# Fitting a minibinder to a putative kinase from Actinomycetota

The binder covered a surface of this putative kinase built from several helices and their neighboring loops. Valine, tyrosine, proline and alanines offered nonpolar patches there, among acidic side chains and several arginines.

Target sequence: MLIVLCGLPAAGKSALAESLAAALTAPVLSVDPIEAATWRAGVDRGQPTGVAAYAVAQALAAENLRLGLTVIVDAVNDAEEARAAWVDLARDRAVPLRFVEVVCSDPRVHRQRLLDRRRDLEGFPEPTWESVQARRAAFVDWPQDRLVLDSLRPLPELTARALDHLGSPAG

Starting binder, 85 residues: MSSFLGNDDPNPELDKAMKELRKEAKAIVEDPSGKSTVEDIIEAGKKFVERMKKKGVDTEDPDFQRRAKSAVAAYILLLNLKKAR

Predicted starting complex, target first:
């Protein structure tokens, strides 16, 4: 199964990804650490490192799916091209696909989470609140079916709802 | 902040302009004929710059130049990845 988390920076995807990974014994492929690693390795930031990081995640996902593993993808996935590539991958590997969007429905809470956010990604700048808000429109007109979860709810509740939606085996 | 297509700090006028360029470049990559080339994307970038000049945009602004080059580079990579399949 390919599980693709989507949502704005600091919306709560990574916490859900970790909880699902534990429940399913499944790897998480997170795009931000991949892109940060390319910059630490000396790839110039003017290069299309976002597209490249997604391509690396897709290649790793394909290999793990070939081995029969469930894979969890943790990325914003606001670009239609990115979501379409996950659809193509799931079709090409003949595996079930699930999109799960995580939102934070209180903008004050969301903003504070972004400002307080600490990640051990050396040299990876956090986005401004303005840039995060500008990307919100990408989630309005979305052709793929998805579960939408609000991270204001407790993480155990979100995990249970995600697992029910996945039609997952008993954990 | 991993954005699939790259992302800069908000600039409402430049953001609106770059949305036009990305839409044109996306259409070239997604052309079902499979005949699209890197030069088609480069040419779209050149025509975009000329169109912005006619609208009175300062296309010599380093921020404009950087954003336009970044968008073109992203869609060139996308085209190359699509063709490598």
């Amino acid at each position: 199964m390919l599980i693709v988390l989507c949502g704005l920076p600091a919306a709560g995807k990574s916490a859900l990804a970790e909880s699902l990974a534990a429940a399913l014994t499944a790897p998480v492929l997170s795009v931000d650490p991949i892109e940060a690693a390319t910059w630490r390795a000396g790839v110039d930031r003017g290069q299309p490192t976002g597209v490249a990081a997604y391509a690396v995640a897709q290649a790793l996902a394909a290999e793990n799916l070939r081995l029969g593993l469930t894979v969890i993808v943790d990325a914003v996935n606001d670009a239609e091209e990115a979501r379409a590539a996950w659809v193509d991958l799931a079709r090409d590997r003949a595996v079930p696909l699930r999109f799960v969007e995580v939102v934070c429905s209180d903008p004050r809470v969301h903003r504070q989470r972004l400002l307080d956010r600490r990640r051990d990604l050396e040299g990876f700048p956090e986005p401004t609140w303005e840039s995060v808000q500008a990307r919100r429109a990408a989630f309005v007109d979305w052709p793929q079916d998805r579960l939408v979860l609000d991270s204001l709810r407790p993480l155990p509740e979100l995990t249970a709802r995600a697992l029910d939606h996945l039609g997952s085996p008993a954990g | 902040m991993s954005s699939f297509l790259g992302n800069d700090d908000p600039n409402p006028e430049l953001d609106k302009a770059m949305k036009e360029l990305r839409k044109e470049a996306k259409a070239i990559v997604e052309d079902p004929s499979g005949k699209s080339t890197v030069e088609d994307i480069i040419e779209a970038g050149k025509k975009f710059v000329e169109r912005m000049k006619k609208k009175g945009v300062d296309t010599e602004d380093p921020d404009f130049q950087r954003r336009a080059k970044s968008a073109v580079a992203a869609y060139i990579l996308l085209l190359n990845l699509k063709k490598a399949r």

The binder met the target mainly through its N-terminal loop and third helix. Its loop residue Phe4 lay against target Val51, Tyr54, Ala79, Glu81 and Ala82, while Lys26, on its first helix, formed a salt bridge with target Glu80. Every structure and outcome here is a model's prediction, not an experimental measurement. Each trial mutated the best design so far and was compared with it.

## Leu77Val

Leu77, on the binder's third helix, rested on target Pro48, Val51 and Ala52. Shortening it to valine was predicted to be tolerated, with no real gain, and the starting design stayed. Valine gave up Ala52 but still reached Pro48 and Val51, which apparently sufficed.

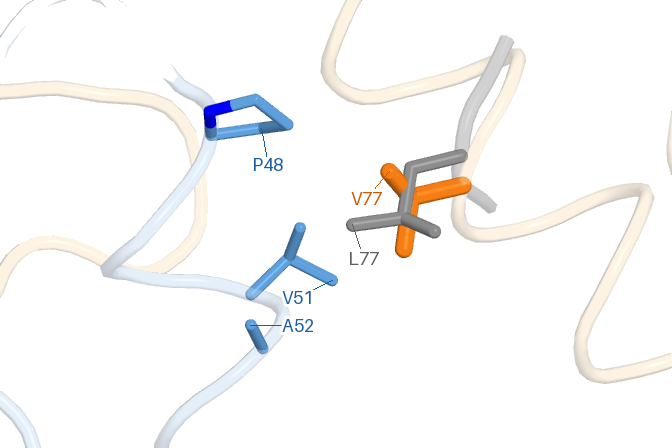
Leu77Val beside target Pro48, Val51 and Ala52, with the old side chain gray, the new one orange and target residues blue. These views use one predicted model apiece and draw its polar contacts as dashes; the text follows the consensus of the predictions, so the two can differ.

## Ser3Ile

In the binder's N-terminal loop, Ser3 grazed target Glu35, Gly50, Tyr54 and Arg135. Isoleucine was computed to be unfavorable and was dropped. The model could no longer place the binder with confidence, perhaps because a branched, nonpolar side chain crowded this partly charged spot.

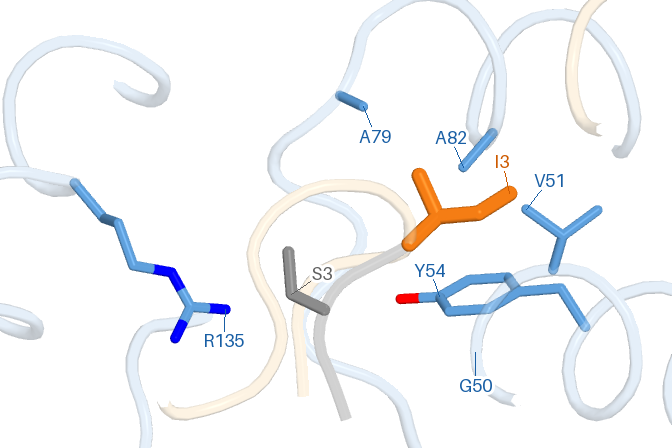
Ser3Ile with target Gly50, Val51, Tyr54, Ala79, Ala82 and Arg135.

## Asn7Tyr, Pro10Gly and Ser33Lys

Binder Asn7 brushed target Ser131 and Arg135, Pro10 leaned on target Glu130 and Ser131, and Ser33 had no lasting partner. Together, the mutations left the binder about as likely to bind, by the model, and none was kept. Tyr7 skimmed target Asp78 and Arg135, while Gly10 and Lys33 made no steady contact. The proline's packing seemed dispensable, although opposing effects could have canceled.

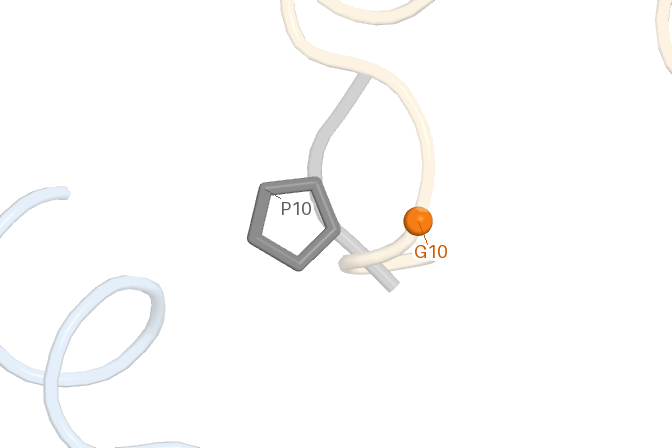
Pro10Gly, with the old binder laid onto the new pose and no target residue near enough to draw.

## Ala74Ile

Ala74, on the binder's third helix, lightly touched target Pro48 and Val51. Isoleucine was predicted to be damaging and was set aside. No reliable pose emerged, suggesting that the helix lay too close to the target here for a larger side chain.

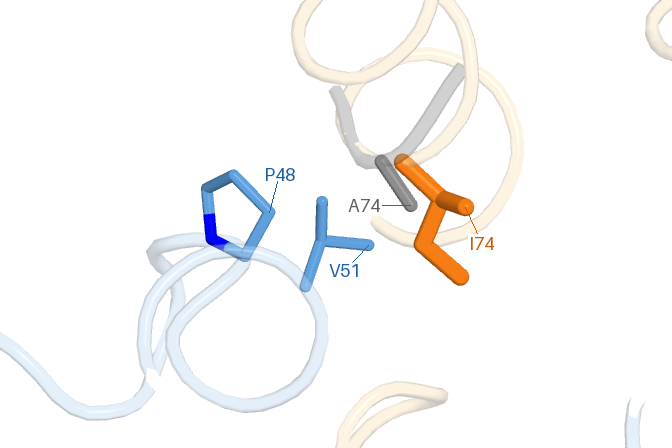
Ala74Ile near target Pro48 and Val51, with the variant laid onto the earlier design's pose.

## Ser2Asn

Binder Ser2 lay against target Val31 and Asp32 and hydrogen-bonded to Asp32 and Glu35. Asparagine was computed to be neutral, so serine remained. Asn2 made backbone hydrogen bonds with target Asp32 and Arg135 and touched Val76, seemingly trading one polar arrangement for an equivalent one.

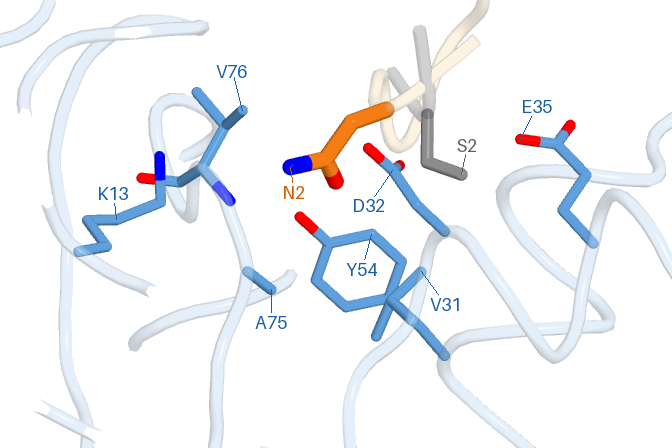
Ser2Asn among target residues including Val31, Asp32, Glu35 and Val76.

## Asp9Asn

Asp9, in the binder's loop, made only glancing contact with target Thr128. With asparagine there, the binder was far more likely to bind, by the model, and this became the best design so far.

Asn9 had no steady partner, so its own contacts did not explain the gain. Elsewhere, binder Arg22 formed a salt bridge with target Glu81, Leu5 packed against that same glutamate, and Ala73 reached target Val51, while Phe4 lost a backbone hydrogen bond to Val51. Asparagine keeps aspartate's size without its charge, so it may have eased repulsion from the target loop region carrying Glu126 and Glu130.

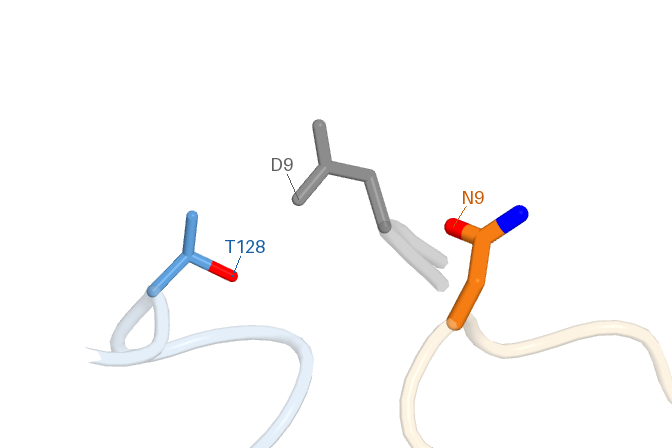
Asp9Asn near target Thr128.

## Ala73Phe

Ala73, on the binder's third helix, now sat against target Pro48 and Val51. Phenylalanine was predicted to be advantageous and was carried forward. The ring met the same residues, probably covering more of their nonpolar surface. Binder Arg66 also reached target Gly46, and at target Asp88, packing by binder Leu81 replaced a salt bridge from Arg85.

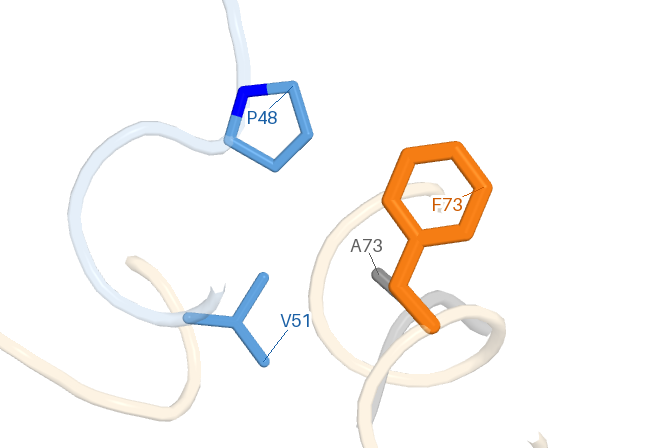
Ala73Phe against target Pro48 and Val51.

## Ala74Met

Binder Ala74 at this stage just grazed target Val51. Methionine was computed to be strongly unfavorable, and alanine stayed. As with isoleucine, the binder's placement became uncertain. Since even a flexible, unbranched side chain fared poorly, size was the likelier obstacle.

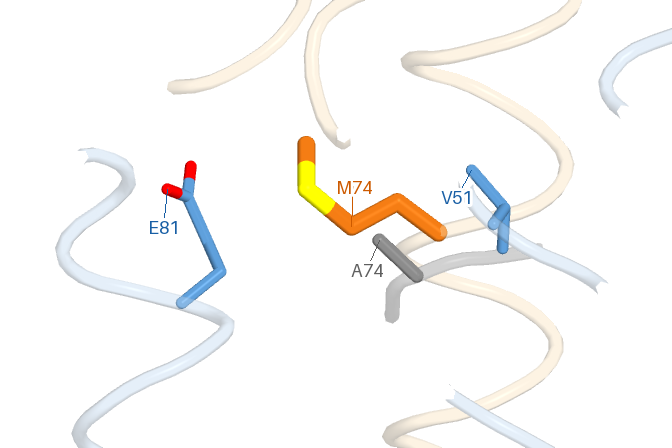
Ala74Met with target Val51 and Glu81.

## Arg22Ile

Arg22, on the binder's first helix, held a salt bridge with target Glu81. The change to isoleucine was predicted to be severely damaging and was discarded. Ile22 scarcely reached the glutamate, and the bridge from binder Lys26 to target Glu80 vanished too. These adjacent acids apparently called for long, positively charged partners.

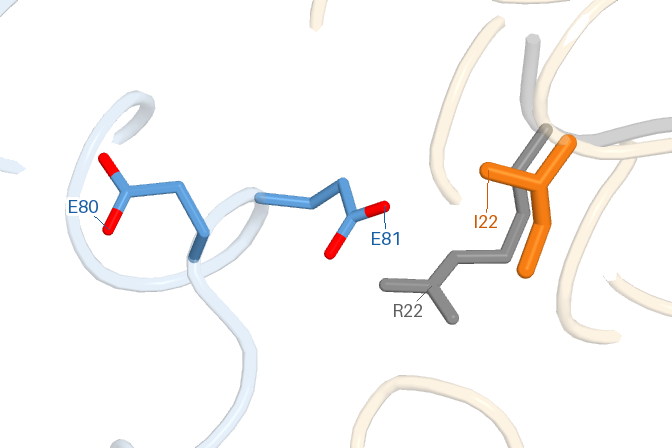
Arg22Ile opposite target Glu80 and Glu81.

## Phe73Ala, Tyr75His and Leu77Trp

Along the binder's third helix, Phe73 covered target Pro48 and Val51, Tyr75 packed against and hydrogen-bonded to target Glu81, and Leu77 by now rested on target Ala55. The combination was computed to be favorable and became the best design so far.

Ala73 retained Pro48 and Val51, and His75 stayed against Glu81 without the hydrogen bond. Trp77 spread across target Val51, Tyr54, Ala55, Gln58 and Ala85. Its broad ring plausibly suited that largely nonpolar patch and made up for the loss of phenylalanine, but no mutation was tested separately, so credit belonged to the set.

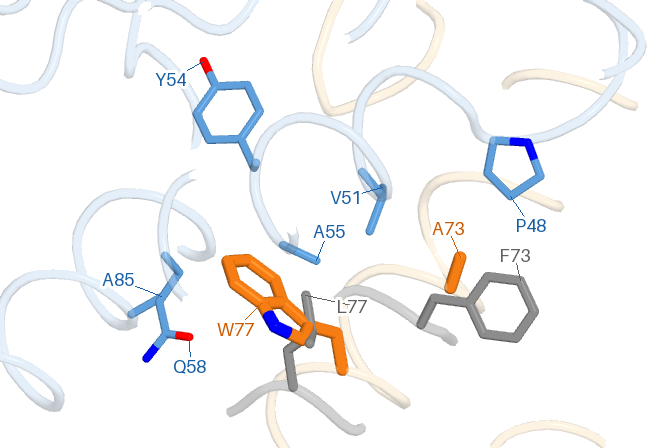
Leu77Trp and Phe73Ala with target Pro48, Val51, Tyr54, Ala55, Gln58 and Ala85.

## Ser70Ile

Ser70, earlier on the same binder helix, brushed target Pro48 and Val51. Isoleucine made the binder much less likely to bind, by the model, and was not retained. Ile70 did pack on Pro48, but binder Ala73 lost target Val51, Trp77 lost Ala85, and Phe4 lost Glu81. The added bulk may have nudged the helix out of its seat.

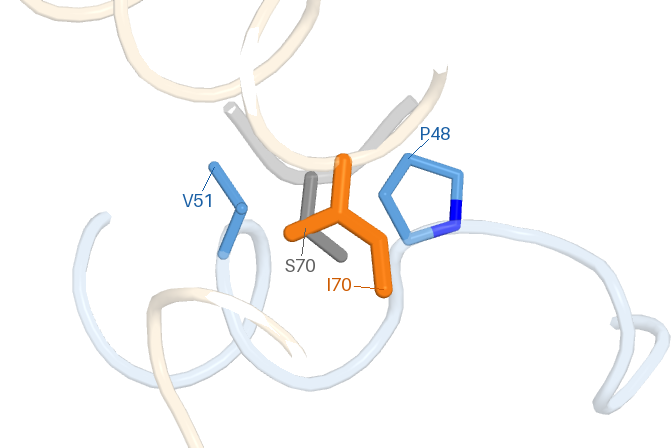
Ser70Ile beside target Pro48 and Val51.

## Ser70Thr, His75Met and Lys82Leu

Binder Ser70 skimmed target Pro48 and Val51, His75 lay on target Glu81, and Lys82 had no steady contact. These mutations were jointly predicted to be highly damaging, and all were dropped. The new residues made much the same contacts as the old. Binder Leu78 left target Ala85, while Asp8 gained a salt bridge to target Arg135. Such shifts did not explain so large a setback, and no single mutation could be blamed.

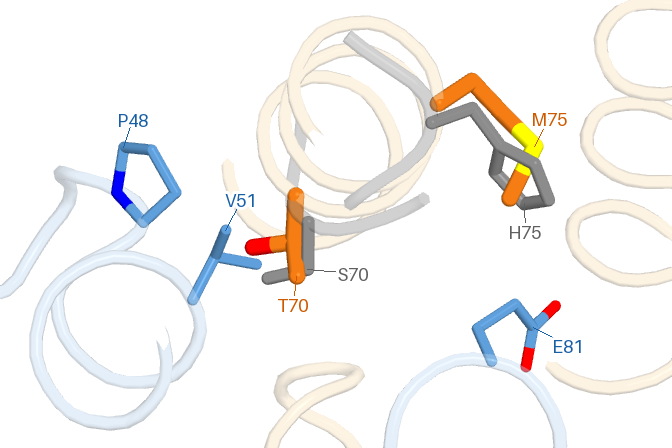
His75Met and Ser70Thr with target Pro48, Val51 and Glu81.

## Leu78Ala

Leu78, on the binder's third helix, packed against target Glu81 and Ala85. Trimming it to alanine was predicted to be tolerated but brought no advantage, so leucine stayed. Ala78 made no lasting contact, which suggested that the leucine's packing contributed little.

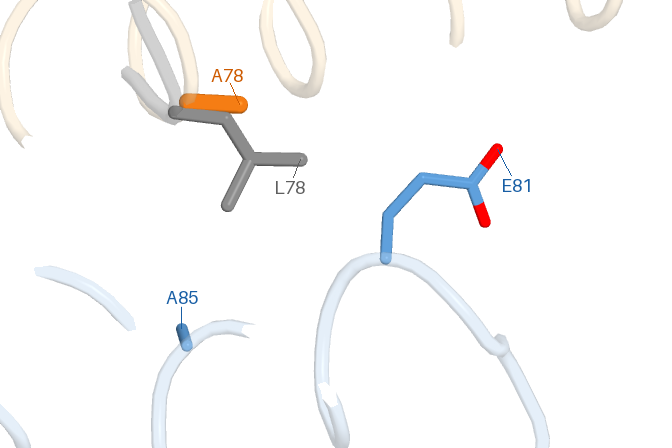
Leu78Ala opposite target Glu81 and Ala85.

## Leu5Phe

In the binder's loop, Leu5 rested on target Ala79. Phenylalanine was computed to be unfavorable and was not adopted. The ring kept Ala79 and added target Glu81, but that glutamate lost its contacts with binder Arg22 and His75, and Trp77 left target Val51. The larger side chain may have displaced more useful interactions.

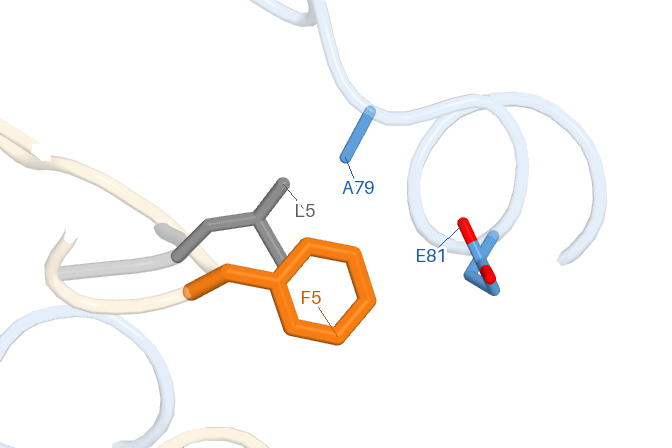
Leu5Phe against target Ala79 and Glu81.

## Pro10Glu

Binder Pro10 lay against target Glu130 and Ser131. By the model, the glutamate variant was less likely to bind, and proline remained. Glu10 touched the same residues, while binder Trp77 lost target Val51 and Leu78 lost Ala85. Because glycine had been tolerated here, albeit alongside other mutations, placing a negative charge beside Glu130 was a likelier cause than losing proline.

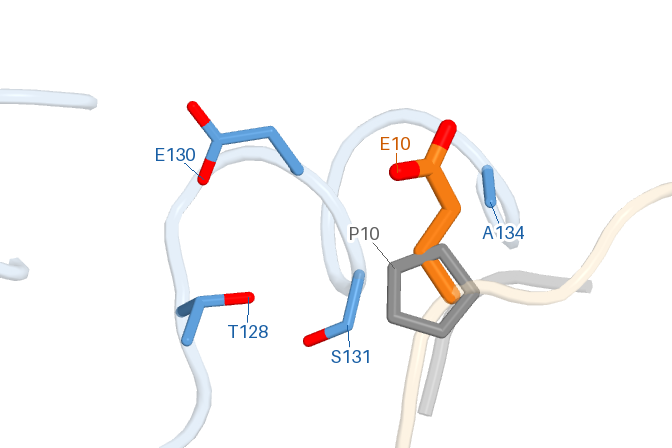
Pro10Glu near target Thr128, Glu130, Ser131 and Ala134.

## Leu5Val

Binder Leu5, still packed on target Ala79, was shortened to valine. This was predicted to be damaging, and leucine was kept. Val5 hardly reached Ala79, and binder Trp77 slipped off target Val51 and Tyr54. With both larger and smaller replacements faring worse, leucine's size and shape seemed well matched to the site.

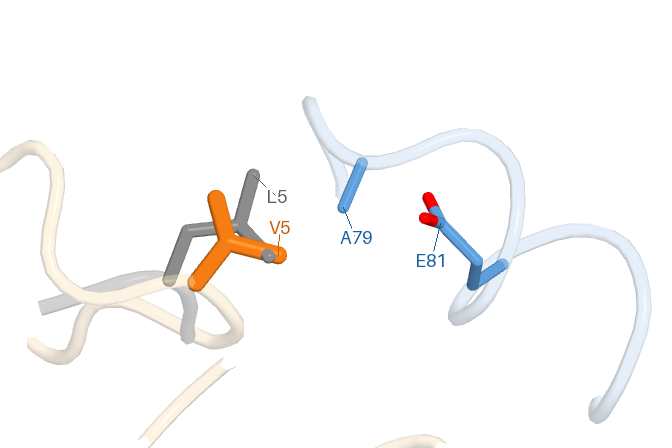
Leu5Val with target Ala79 and Glu81.

## The resulting design

The best design overall came from the Phe73Ala, Tyr75His and Leu77Trp trial, and differed from the start by Asp9Asn, Tyr75His and Leu77Trp. It had a confidently predicted interface and was far more likely to bind than the starting design, by the model.

Final binder: MSSFLGNDNPNPELDKAMKELRKEAKAIVEDPSGKSTVEDIIEAGKKFVERMKKKGVDTEDPDFQRRAKSAVAAHIWLLNLKKAR

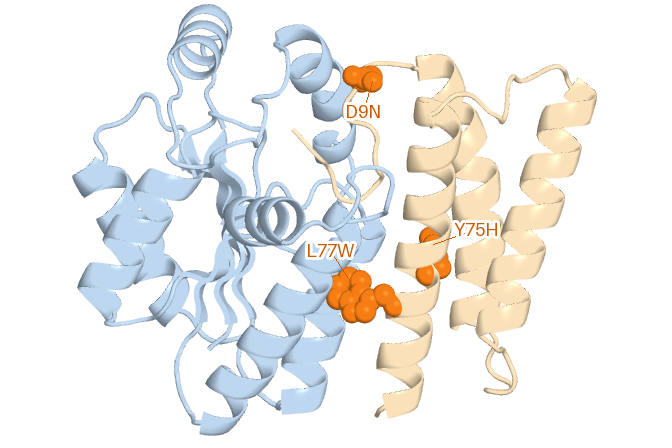
The whole final complex, with the target pale blue, the binder pale orange and side chains that differ from the start as orange spheres.

## What this target wants from a binder

The predictions favored broad nonpolar cover around target Val51 and Tyr54. Binder Phe4, never mutated, and Trp77, introduced as part of a set, supplied it, with a medium-sized leucine at position 5 resting on target Ala79. They also favored positive side chains facing target Glu80 and Glu81: Arg22 had direct support, while Lys26 formed a salt bridge but went untested.

Near target Thr128 and Glu130, the predictions favored uncharged residues over acids at binder positions 9 and 10. Positions 2 and 78 were forgiving, and position 73 had room for a ring when position 77 was leucine. The changes to avoid were extra bulk at binder positions 3, 70 and 74, where small residues sat close to the target, and any new contact gained at the expense of the central packing or the salt bridges.